# Editing a minibinder against a Mucilaginibacter lipocalin-like protein

A tryptophan, with its broad two-ring side chain, stood out among the many small threonines and serines of this binding site. It belonged to a strand of the target, a lipocalin-like domain-containing protein from Mucilaginibacter. Facing it was a 64-residue minibinder. Every structure and binding outcome described here came from computation rather than experiment.

Target sequence: MKKLITLMALAVAFCSACKKDKSETASGDNSWTLAGTTYKTAITYKTTTSGGTATILYNFWDATPSATVKVNSLALSFVEAPSASGTYQLVATGQAKTARQFEISAGTTAPLYYAYIGTSVDVQVTVSSGKIKVTLPEVSLKCTTSSPDAKLTGTVQEM

Starting binder: MSEREILEAIRFGNPYKFSPKVLELLRKAVEKSEPGEDAVLYVDDSGFSITMPRKIIEQILAAQ

Modelled complex:
Amino acid sequence: MKKLITLMALAVAFCSACKKDKSETASGDNSWTLAGTTYKTAITYKTTTSGGTATILYNFWDATPSATVKVNSLALSFVEAPSASGTYQLVATGQAKTARQFEISAGTTAPLYYAYIGTSVDVQVTVSSGKIKVTLPEVSLKCTTSSPDAKLTGTVQEM
Amino acid sequence: MSEREILEAIRFGNPYKFSPKVLELLRKAVEKSEPGEDAVLYVDDSGFSITMPRKIIEQILAAQ
Repeated sequence: MKKLITLMALAVAFCSACKKDKSETASGDNSWTLAGTTYKTAITYKTTTSGGTATILYNFWDATPSATVKVNSLALSFVEAPSASGTYQLVATGQAKTARQFEISAGTTAPLYYAYIGTSVDVQVTVSSGKIKVTLPEVSLKCTTSSPDAKLTGTVQEM
Repeated sequence: MSEREILEAIRFGNPYKFSPKVLELLRKAVEKSEPGEDAVLYVDDSGFSITMPRKIIEQILAAQ
């Protein structure tokens, strides 16, 4: 009677071992919640500027775009690529000046567009193998149109 | 077209908001780039440049 249960127990142990080996709760998370909706990161990319005021724009999309699939997005704009893990400062759009400051914007398929315009907030940034992971506290973004402000939180990382 | 307009279009990450002028710039950037590498979207006389992965540009163009 219990041979099927034994096989299921082995399958469960296999899956559990993979999860436990990586401590994957925080590292497995790659999503942001904006205005109560959670978007899972599907694509990440960078846009780099050089030769002037340098900027690295880290984009996160929740889907692969197609003729029929629109994306929701989160963008983090740094003065330069983070070189070290530590505390960075989220600042108002247009105000990032140092290597430890960054700005946030977001877009939805509605479409609605948001930017952070509040005061400085400490944010933990992890750099591993040249890739960033950003753990956002809950902050309020201003909608750039007439819609209400929205709460943003989440943990996002480069893929 | 100005570098700010290009960055604003990319900042919101919505491939359906790119103007015909931005889309043409993206097509030309792909044509001048090598597969699997970054493409140059903008460069001026001062040496200011904007780059992004060619693969991302191809996804934007395919979504049109």

At the start, the binder's third helix lay against target Trp61 and Tyr45. Its second strand paired with the target backbone at Thr48 and Ser50, while its first helix and the following loop reached target Ser105 and Tyr113. A script made each candidate by editing the template, meaning the best design so far.

## Ile56Glu

Glutamate in place of Ile56, in the binder's third helix, made the modelled interaction much weaker. Isoleucine had rested against target Tyr45 and Trp61. Glutamate kept the former contact and hydrogen-bonded to the backbone of target Lys46, but the pose shifted, and binder positions 56 and 60 both lost the tryptophan. A charged group probably suited this aromatic patch poorly.

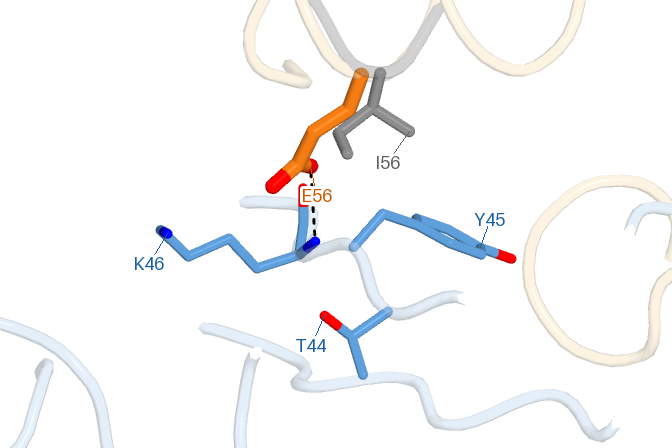
Ile56Glu near target Tyr45 and Lys46, with the old binder laid onto the new pose, the old side chain gray, the new one orange and target residues blue. In every panel, a dashed line is a polar contact in that particular model; the text follows the consensus of the predictions, so the two can differ.

## Gln59Leu

Predicted binding improved with Gln59Leu, one turn along the same helix. Glutamine had only grazed the target, whereas leucine settled against target Thr64 and Pro65. The binder shifted and gave up hydrogen bonds to target Ser105 and Ser50, so the new nonpolar contact may have outweighed those losses. This candidate became the template.

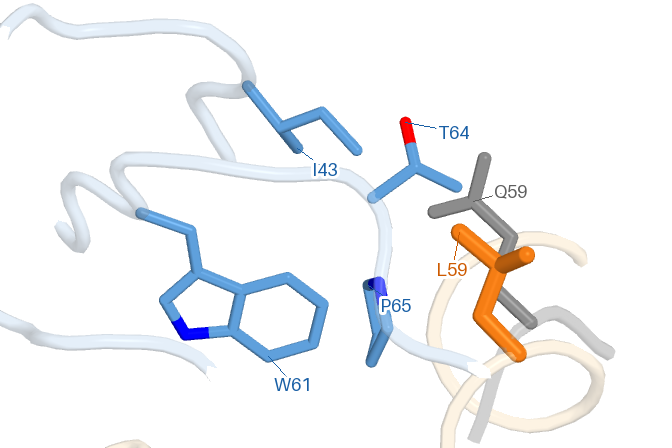
Gln59Leu beside target Ile43, Trp61, Thr64 and Pro65.

## Tyr16His

The binder loop edit Tyr16His left predicted affinity about the same. Tyrosine had leaned on target Lys70 and hydrogen-bonded to the backbone of target Ser66 and Val69. Histidine met target Pro111 instead, apparently an even trade, and the template kept its tyrosine.

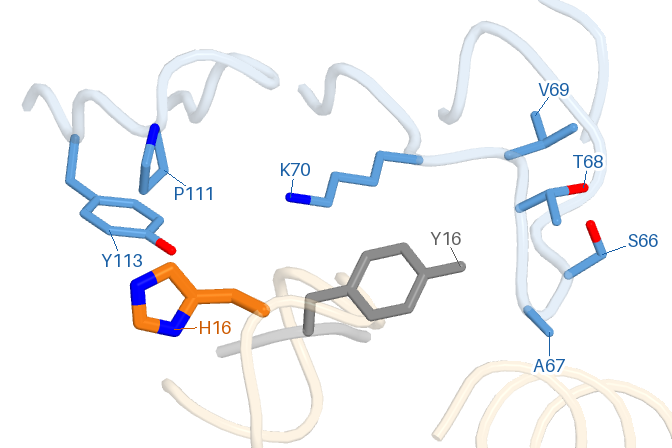
Tyr16His with target Ser66, Val69, Lys70 and Pro111.

## Gly13Val

Adding a side chain to that loop through Gly13Val made no appreciable difference to predicted binding. Glycine's backbone hydrogen bond to target Trp61 gave way to nonpolar contact between valine and the same residue. As the pose moved, the first helix gained contacts while the loop lost target Lys70 and Tyr113, changes that may have cancelled out. The edit was dropped.

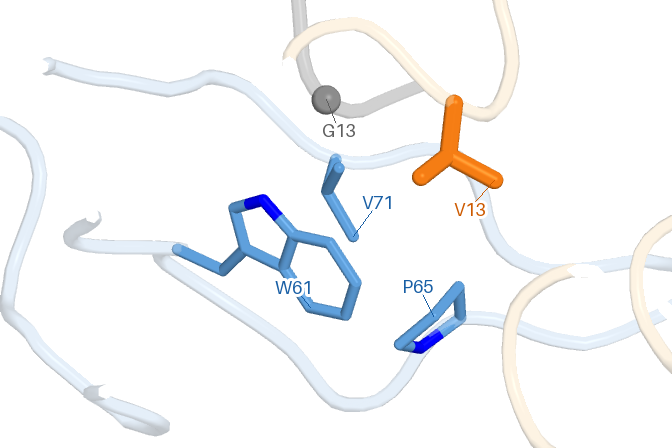
Gly13Val near target Trp61, Pro65 and Val71, with the old binder overlaid on the new pose.

## Arg11Asn

With Arg11Asn in the binder's first helix, the modelled interaction held steady. Arginine had lain against target Ser105 and made a backbone hydrogen bond to it. In a shifted pose, asparagine bonded to target Thr47, Asn59 and, through its backbone, Trp61. These new polar partners brought no net advantage, and arginine stayed.

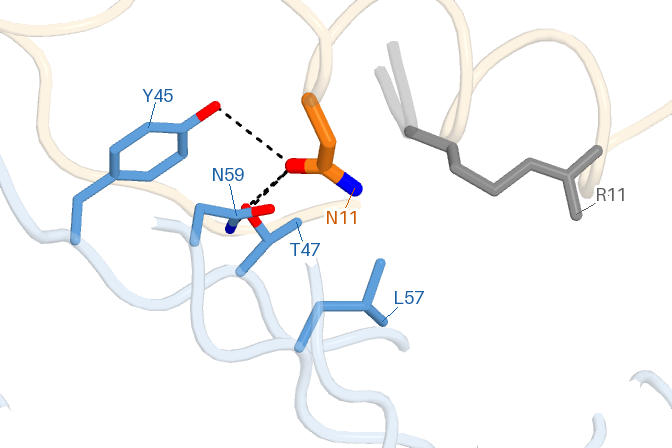
Arg11Asn near target Thr47, Leu57 and Asn59, with the old binder overlaid on the new pose.

## Tyr16Phe

Predicted binding was essentially unchanged by Tyr16Phe, which removed the hydroxyl from this binder loop residue. The hydrogen bonds to target Ser66 and Val69 disappeared, and the ring only brushed target Lys70. The repositioned binder gained bonds to target Tyr45 and Ser50, perhaps in compensation. The template stood.

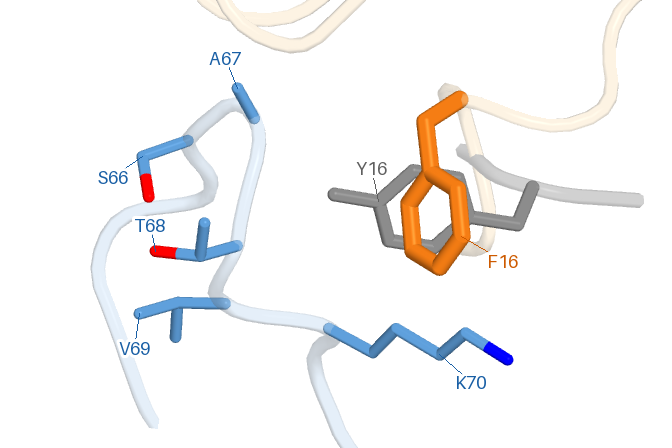
Tyr16Phe beside the target loop from Ser66 to Lys70.

## Tyr16Ser

Removing the ring altogether with Tyr16Ser also left predicted affinity level. Serine lost tyrosine's hydrogen bonds and scarcely reached target Lys70, while a shift brought the first helix against target Thr49 and Leu57. Tyrosine was retained, although its replacements suggested that this template depended little on it.

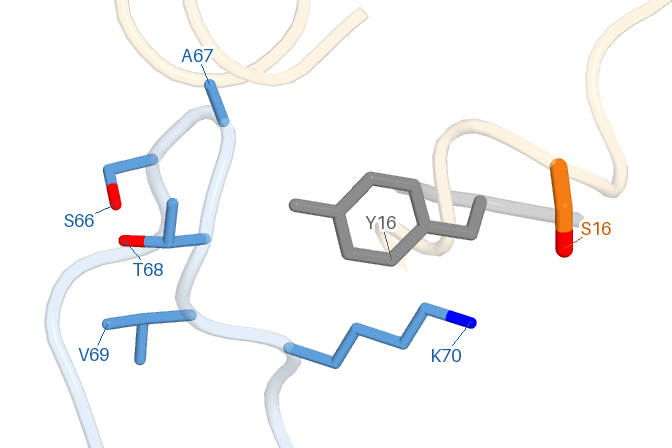
Tyr16Ser with target Ser66, Val69 and Lys70.

## Arg11Val

The first-helix edit Arg11Val made the modelled interaction neither stronger nor weaker. The short valine gave up arginine's contact with target Ser105 and only skimmed its target neighbours, including Leu57 and Asn59. The pose shifted, and binder Ser49 regained a hydrogen bond to target Ser50, possibly offsetting the loss. Valine was not adopted.

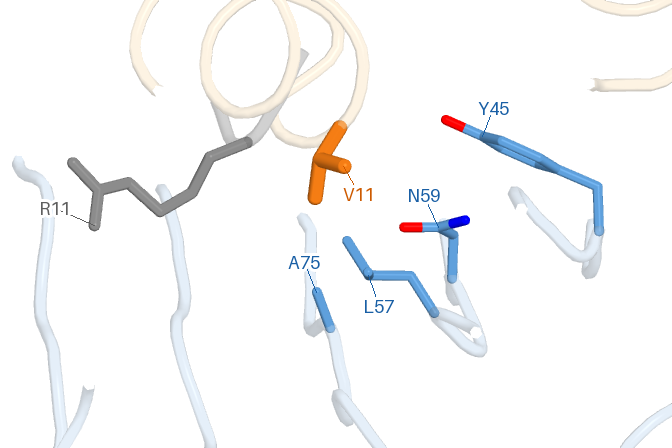
Arg11Val near target Leu57, Asn59 and Ala75, with the old binder overlaid on the new pose.

## Lys17Val

Predicted binding stayed about where it was after Lys17Val in the binder loop. Lysine's long chain had rested on target Tyr113, which valine hardly reached. Elsewhere, binder Arg11 gained contact with target Leu57 and a hydrogen bond to target Ser105, which may have balanced things. The template did not change.

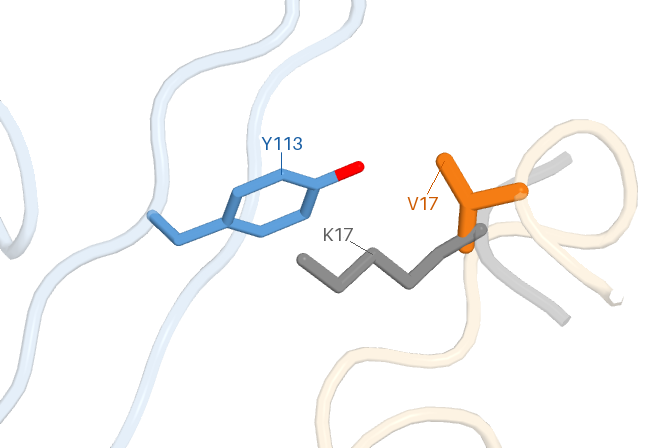
Lys17Val beside target Tyr113.

## Tyr16His, Lys17Phe and Ile50Leu

Combining Tyr16His and Lys17Phe in the binder loop with Ile50Leu in the second strand increased predicted affinity. Histidine preserved tyrosine's bonds to the target backbone and nestled against target Ala67, Val69 and Lys70. Phenylalanine met target Pro111, whereas lysine had met Tyr113. Leucine made steady contact with target Thr47, which isoleucine had merely grazed.

Closer packing in both regions was a plausible cause, but no single edit could take the credit: histidine alone had been neutral, and the other two were not tried separately. All three entered the template.

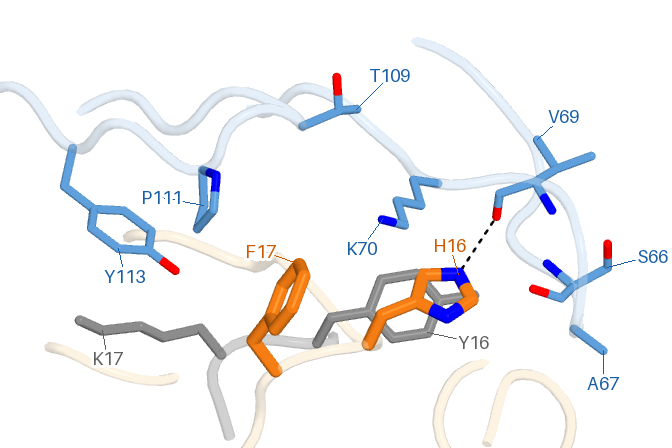
Tyr16His and Lys17Phe with target Ala67, Val69, Lys70, Pro111 and Tyr113.

## Asp44Glu

Lengthening an acidic binder loop residue with Asp44Glu had no clear effect on predicted binding. Neither side chain made steady contact with the target. Elsewhere, binder Leu50 gained contact with target Thr49, and binder Glu3 lost the hydrogen bonds it had by then formed with target Thr53. Aspartate remained.

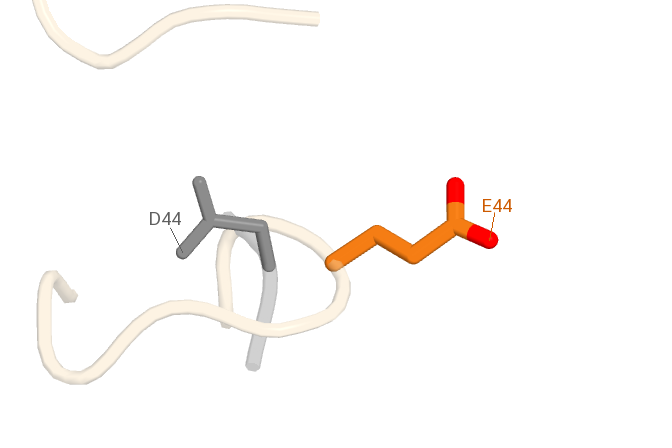
Asp44Glu, with no target residue close enough to be drawn.

## Pro15Ile

The modelled interaction got stronger with Pro15Ile in the binder loop. Isoleucine touched the same target residues as proline: Trp61, Pro65 and Val71. Next door, however, binder Asn14 now lay against target Tyr113 and hydrogen-bonded to it. Removing proline's backbone constraint may have let the loop adjust while keeping its nonpolar contacts. The edit was carried forward.

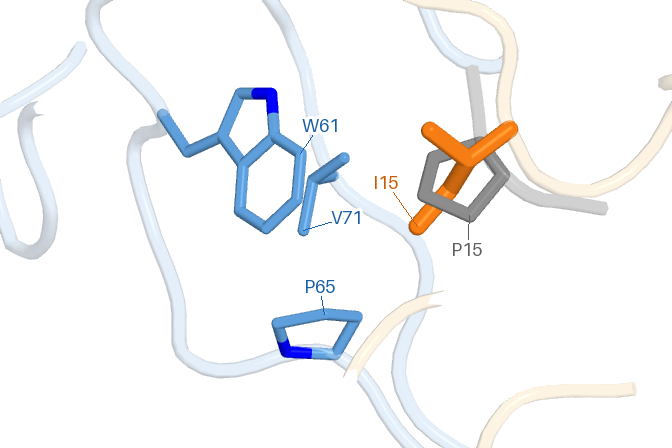
Pro15Ile among target Trp61, Pro65 and Val71.

## Arg11Leu

Predicted affinity decreased sharply with Arg11Leu in the first helix, and the edit was discarded. Leucine kept contact with target Leu57 but traded arginine's hydrogen bond to target Ser105 for contacts with Thr47 and Thr49 on the target. Binder Ile10 lost its hold on target Leu57 and Asn59, and binder Glu3 lost its bond to the backbone of target Thr53.

Asparagine and valine had been tolerated here on an earlier template, so arginine was not always required. Either the newer interface relied on it more, or leucine in particular disturbed the helix's placement.

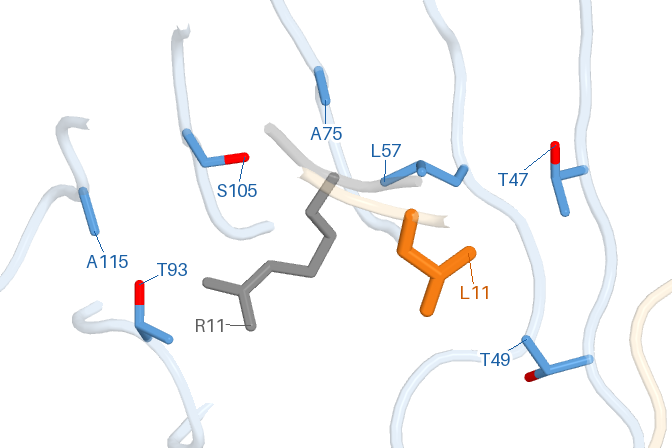
Arg11Leu with target Thr47, Thr49, Leu57 and Ser105.

## Asn14Gly

Stripping a side chain from the binder loop with Asn14Gly reduced predicted binding. Asparagine had both touched and hydrogen-bonded to target Tyr113, while glycine made only glancing contact. That local loss was the likeliest explanation, though glycine's flexibility could also have contributed. Asparagine stayed.

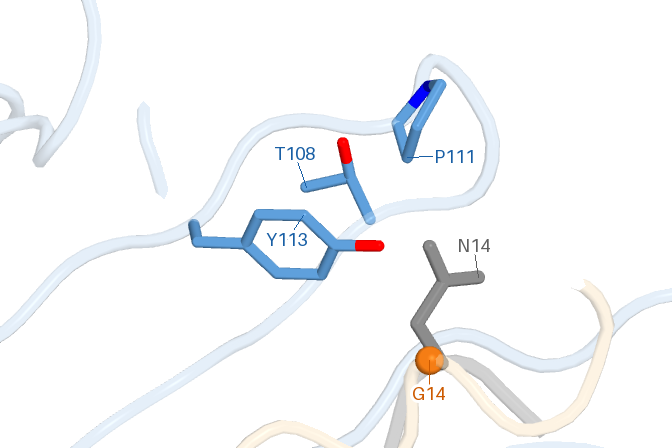
Asn14Gly near target Thr108, Pro111 and Tyr113.

## Ile10Tyr, Asn14Met and Ser49His

Together, Ile10Tyr in the first helix, Asn14Met in the loop and Ser49His in the second strand made the modelled interaction weaker. Tyrosine met target Tyr45, abandoning isoleucine's links to target Leu57 and Asn59. Methionine touched target Tyr113 without asparagine's hydrogen bond. Histidine preserved the strand pairing with target Ser50 and added side-chain contacts there. The binder loop also lost links to target Val69 and Pro111. The blame could not be divided among the edits, and none was kept.

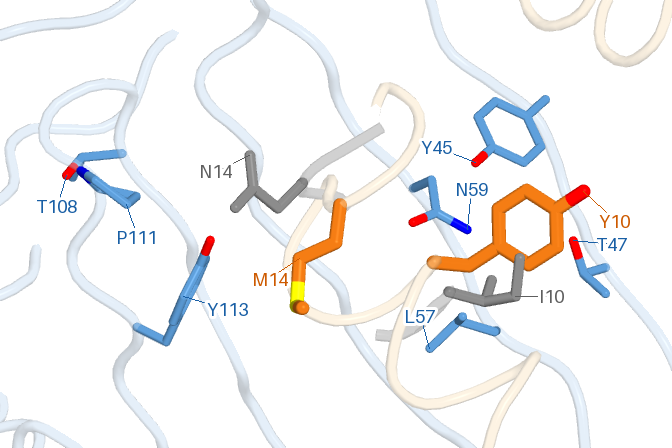
Ile10Tyr and Asn14Met with target Tyr45, Leu57, Asn59 and Tyr113.

## Phe17Tyr

Predicted affinity was much the same after Phe17Tyr in the binder loop. The ring still rested on target Pro111, and tyrosine added a hydrogen bond to target Lys70. Such a bond may gain little when water can satisfy both partners equally well. The template kept phenylalanine.

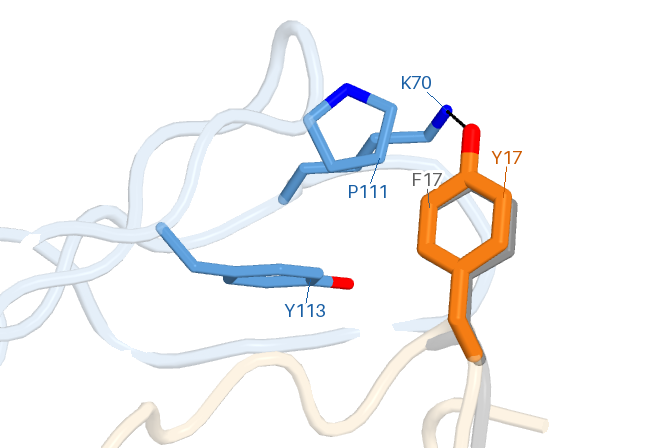
Phe17Tyr beside target Lys70, Pro111 and Tyr113.

## Leu50His

In the binder's second strand, Leu50His greatly reduced predicted binding. Leucine had sat against target Thr47, whereas histidine touched and hydrogen-bonded to target Thr49. As with Arg11Leu, the first helix lost links to target Thr53, Leu57 and Asn59. The polar ring probably fitted poorly where aliphatic side chains had served, with effects beyond its own position. Leucine remained.

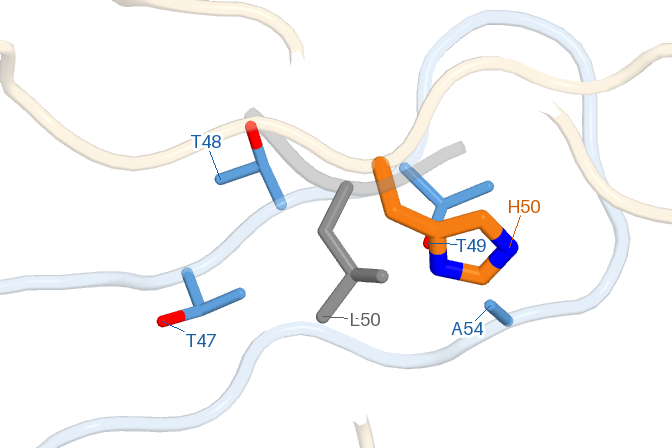
Leu50His near target Thr47, Thr48 and Thr49.

## Phe12Tyr

The first-helix edit Phe12Tyr left the modelled interaction about as strong as before. Both rings lay against target Ser105, Tyr113 and Thr144, and the extra hydroxyl made no new hydrogen bond across the interface. The shared ring seemed to do the work, and the edit was set aside.

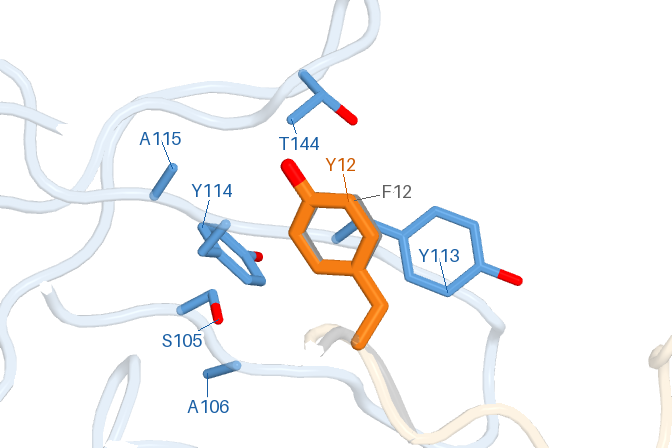
Phe12Tyr among target Ser105, Tyr113 and Thr144.

## Glu3Asp

Predicted affinity decreased when Glu3Asp shortened a side chain near the start of the first helix. Glutamate had hydrogen-bonded to both the backbone and side chain of target Thr53. Aspartate carried the same charge but made no steady contact, suggesting that reach mattered. Binder Phe48 also lost touch with target Gly52. Glutamate was retained.

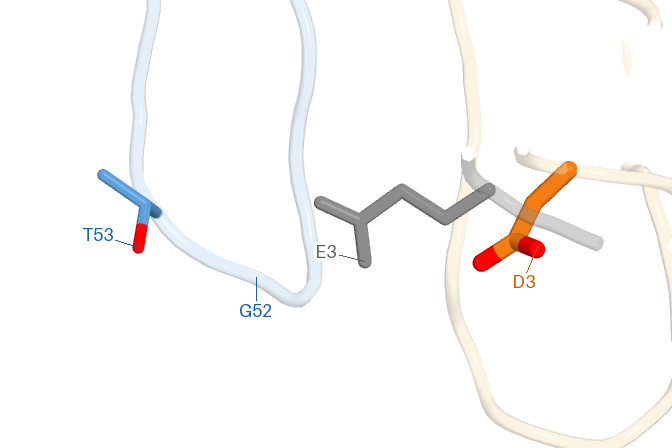
Glu3Asp beside target Gly52 and Thr53.

## The resulting design

The best design overall was the Pro15Ile candidate, which also carried Tyr16His, Lys17Phe, Ile50Leu and Gln59Leu. Its predicted binding was greatly improved over the start, and its interface was modelled with confidence.

Final binder: MSEREILEAIRFGNIHFFSPKVLELLRKAVEKSEPGEDAVLYVDDSGFSLTMPRKIIELILAAQ

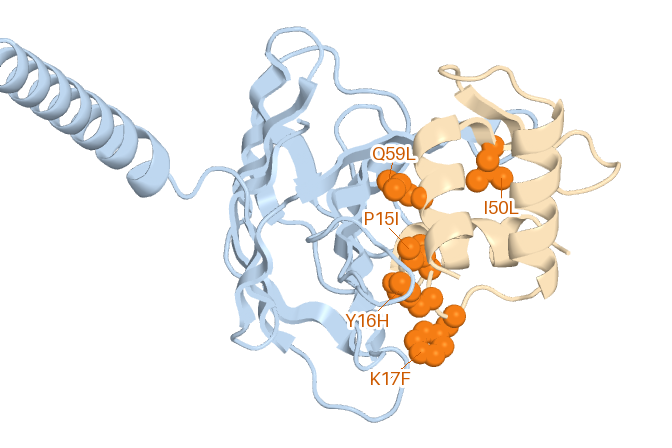
The whole final complex, with the target pale blue, the binder pale orange and side chains that differ from the start as orange spheres.

## What this target wanted from a binder

The predictions favored nonpolar side chains over target Tyr45, Trp61 and Pro65, supplied by binder Ile15, Met52, Pro53, Ile56, Leu59 and Ile60. Alongside that patch, binder Ser49 and Thr51 paired through their backbones with the target strand, while binder Leu50 covered target Thr47.

On the other side of the site, the favored design placed aromatic rings at binder position 12, against target Tyr113, and position 17, against target Pro111. Phenylalanine and tyrosine served about equally at both. Binder position 16 had tolerated varied side chains on an earlier template.

The models also favored polar side chains that reached specific partners: binder Glu3 for target Thr53, binder Asn14 for target Tyr113 and, in the final template, binder Arg11 for target Ser105. They argued against a charged glutamate at binder position 56, histidine at 50, leucine at 11, and shortening the side chains at 3 or 14. A new hydrogen bond was not enough to improve predicted binding, especially when it cost an existing nonpolar contact.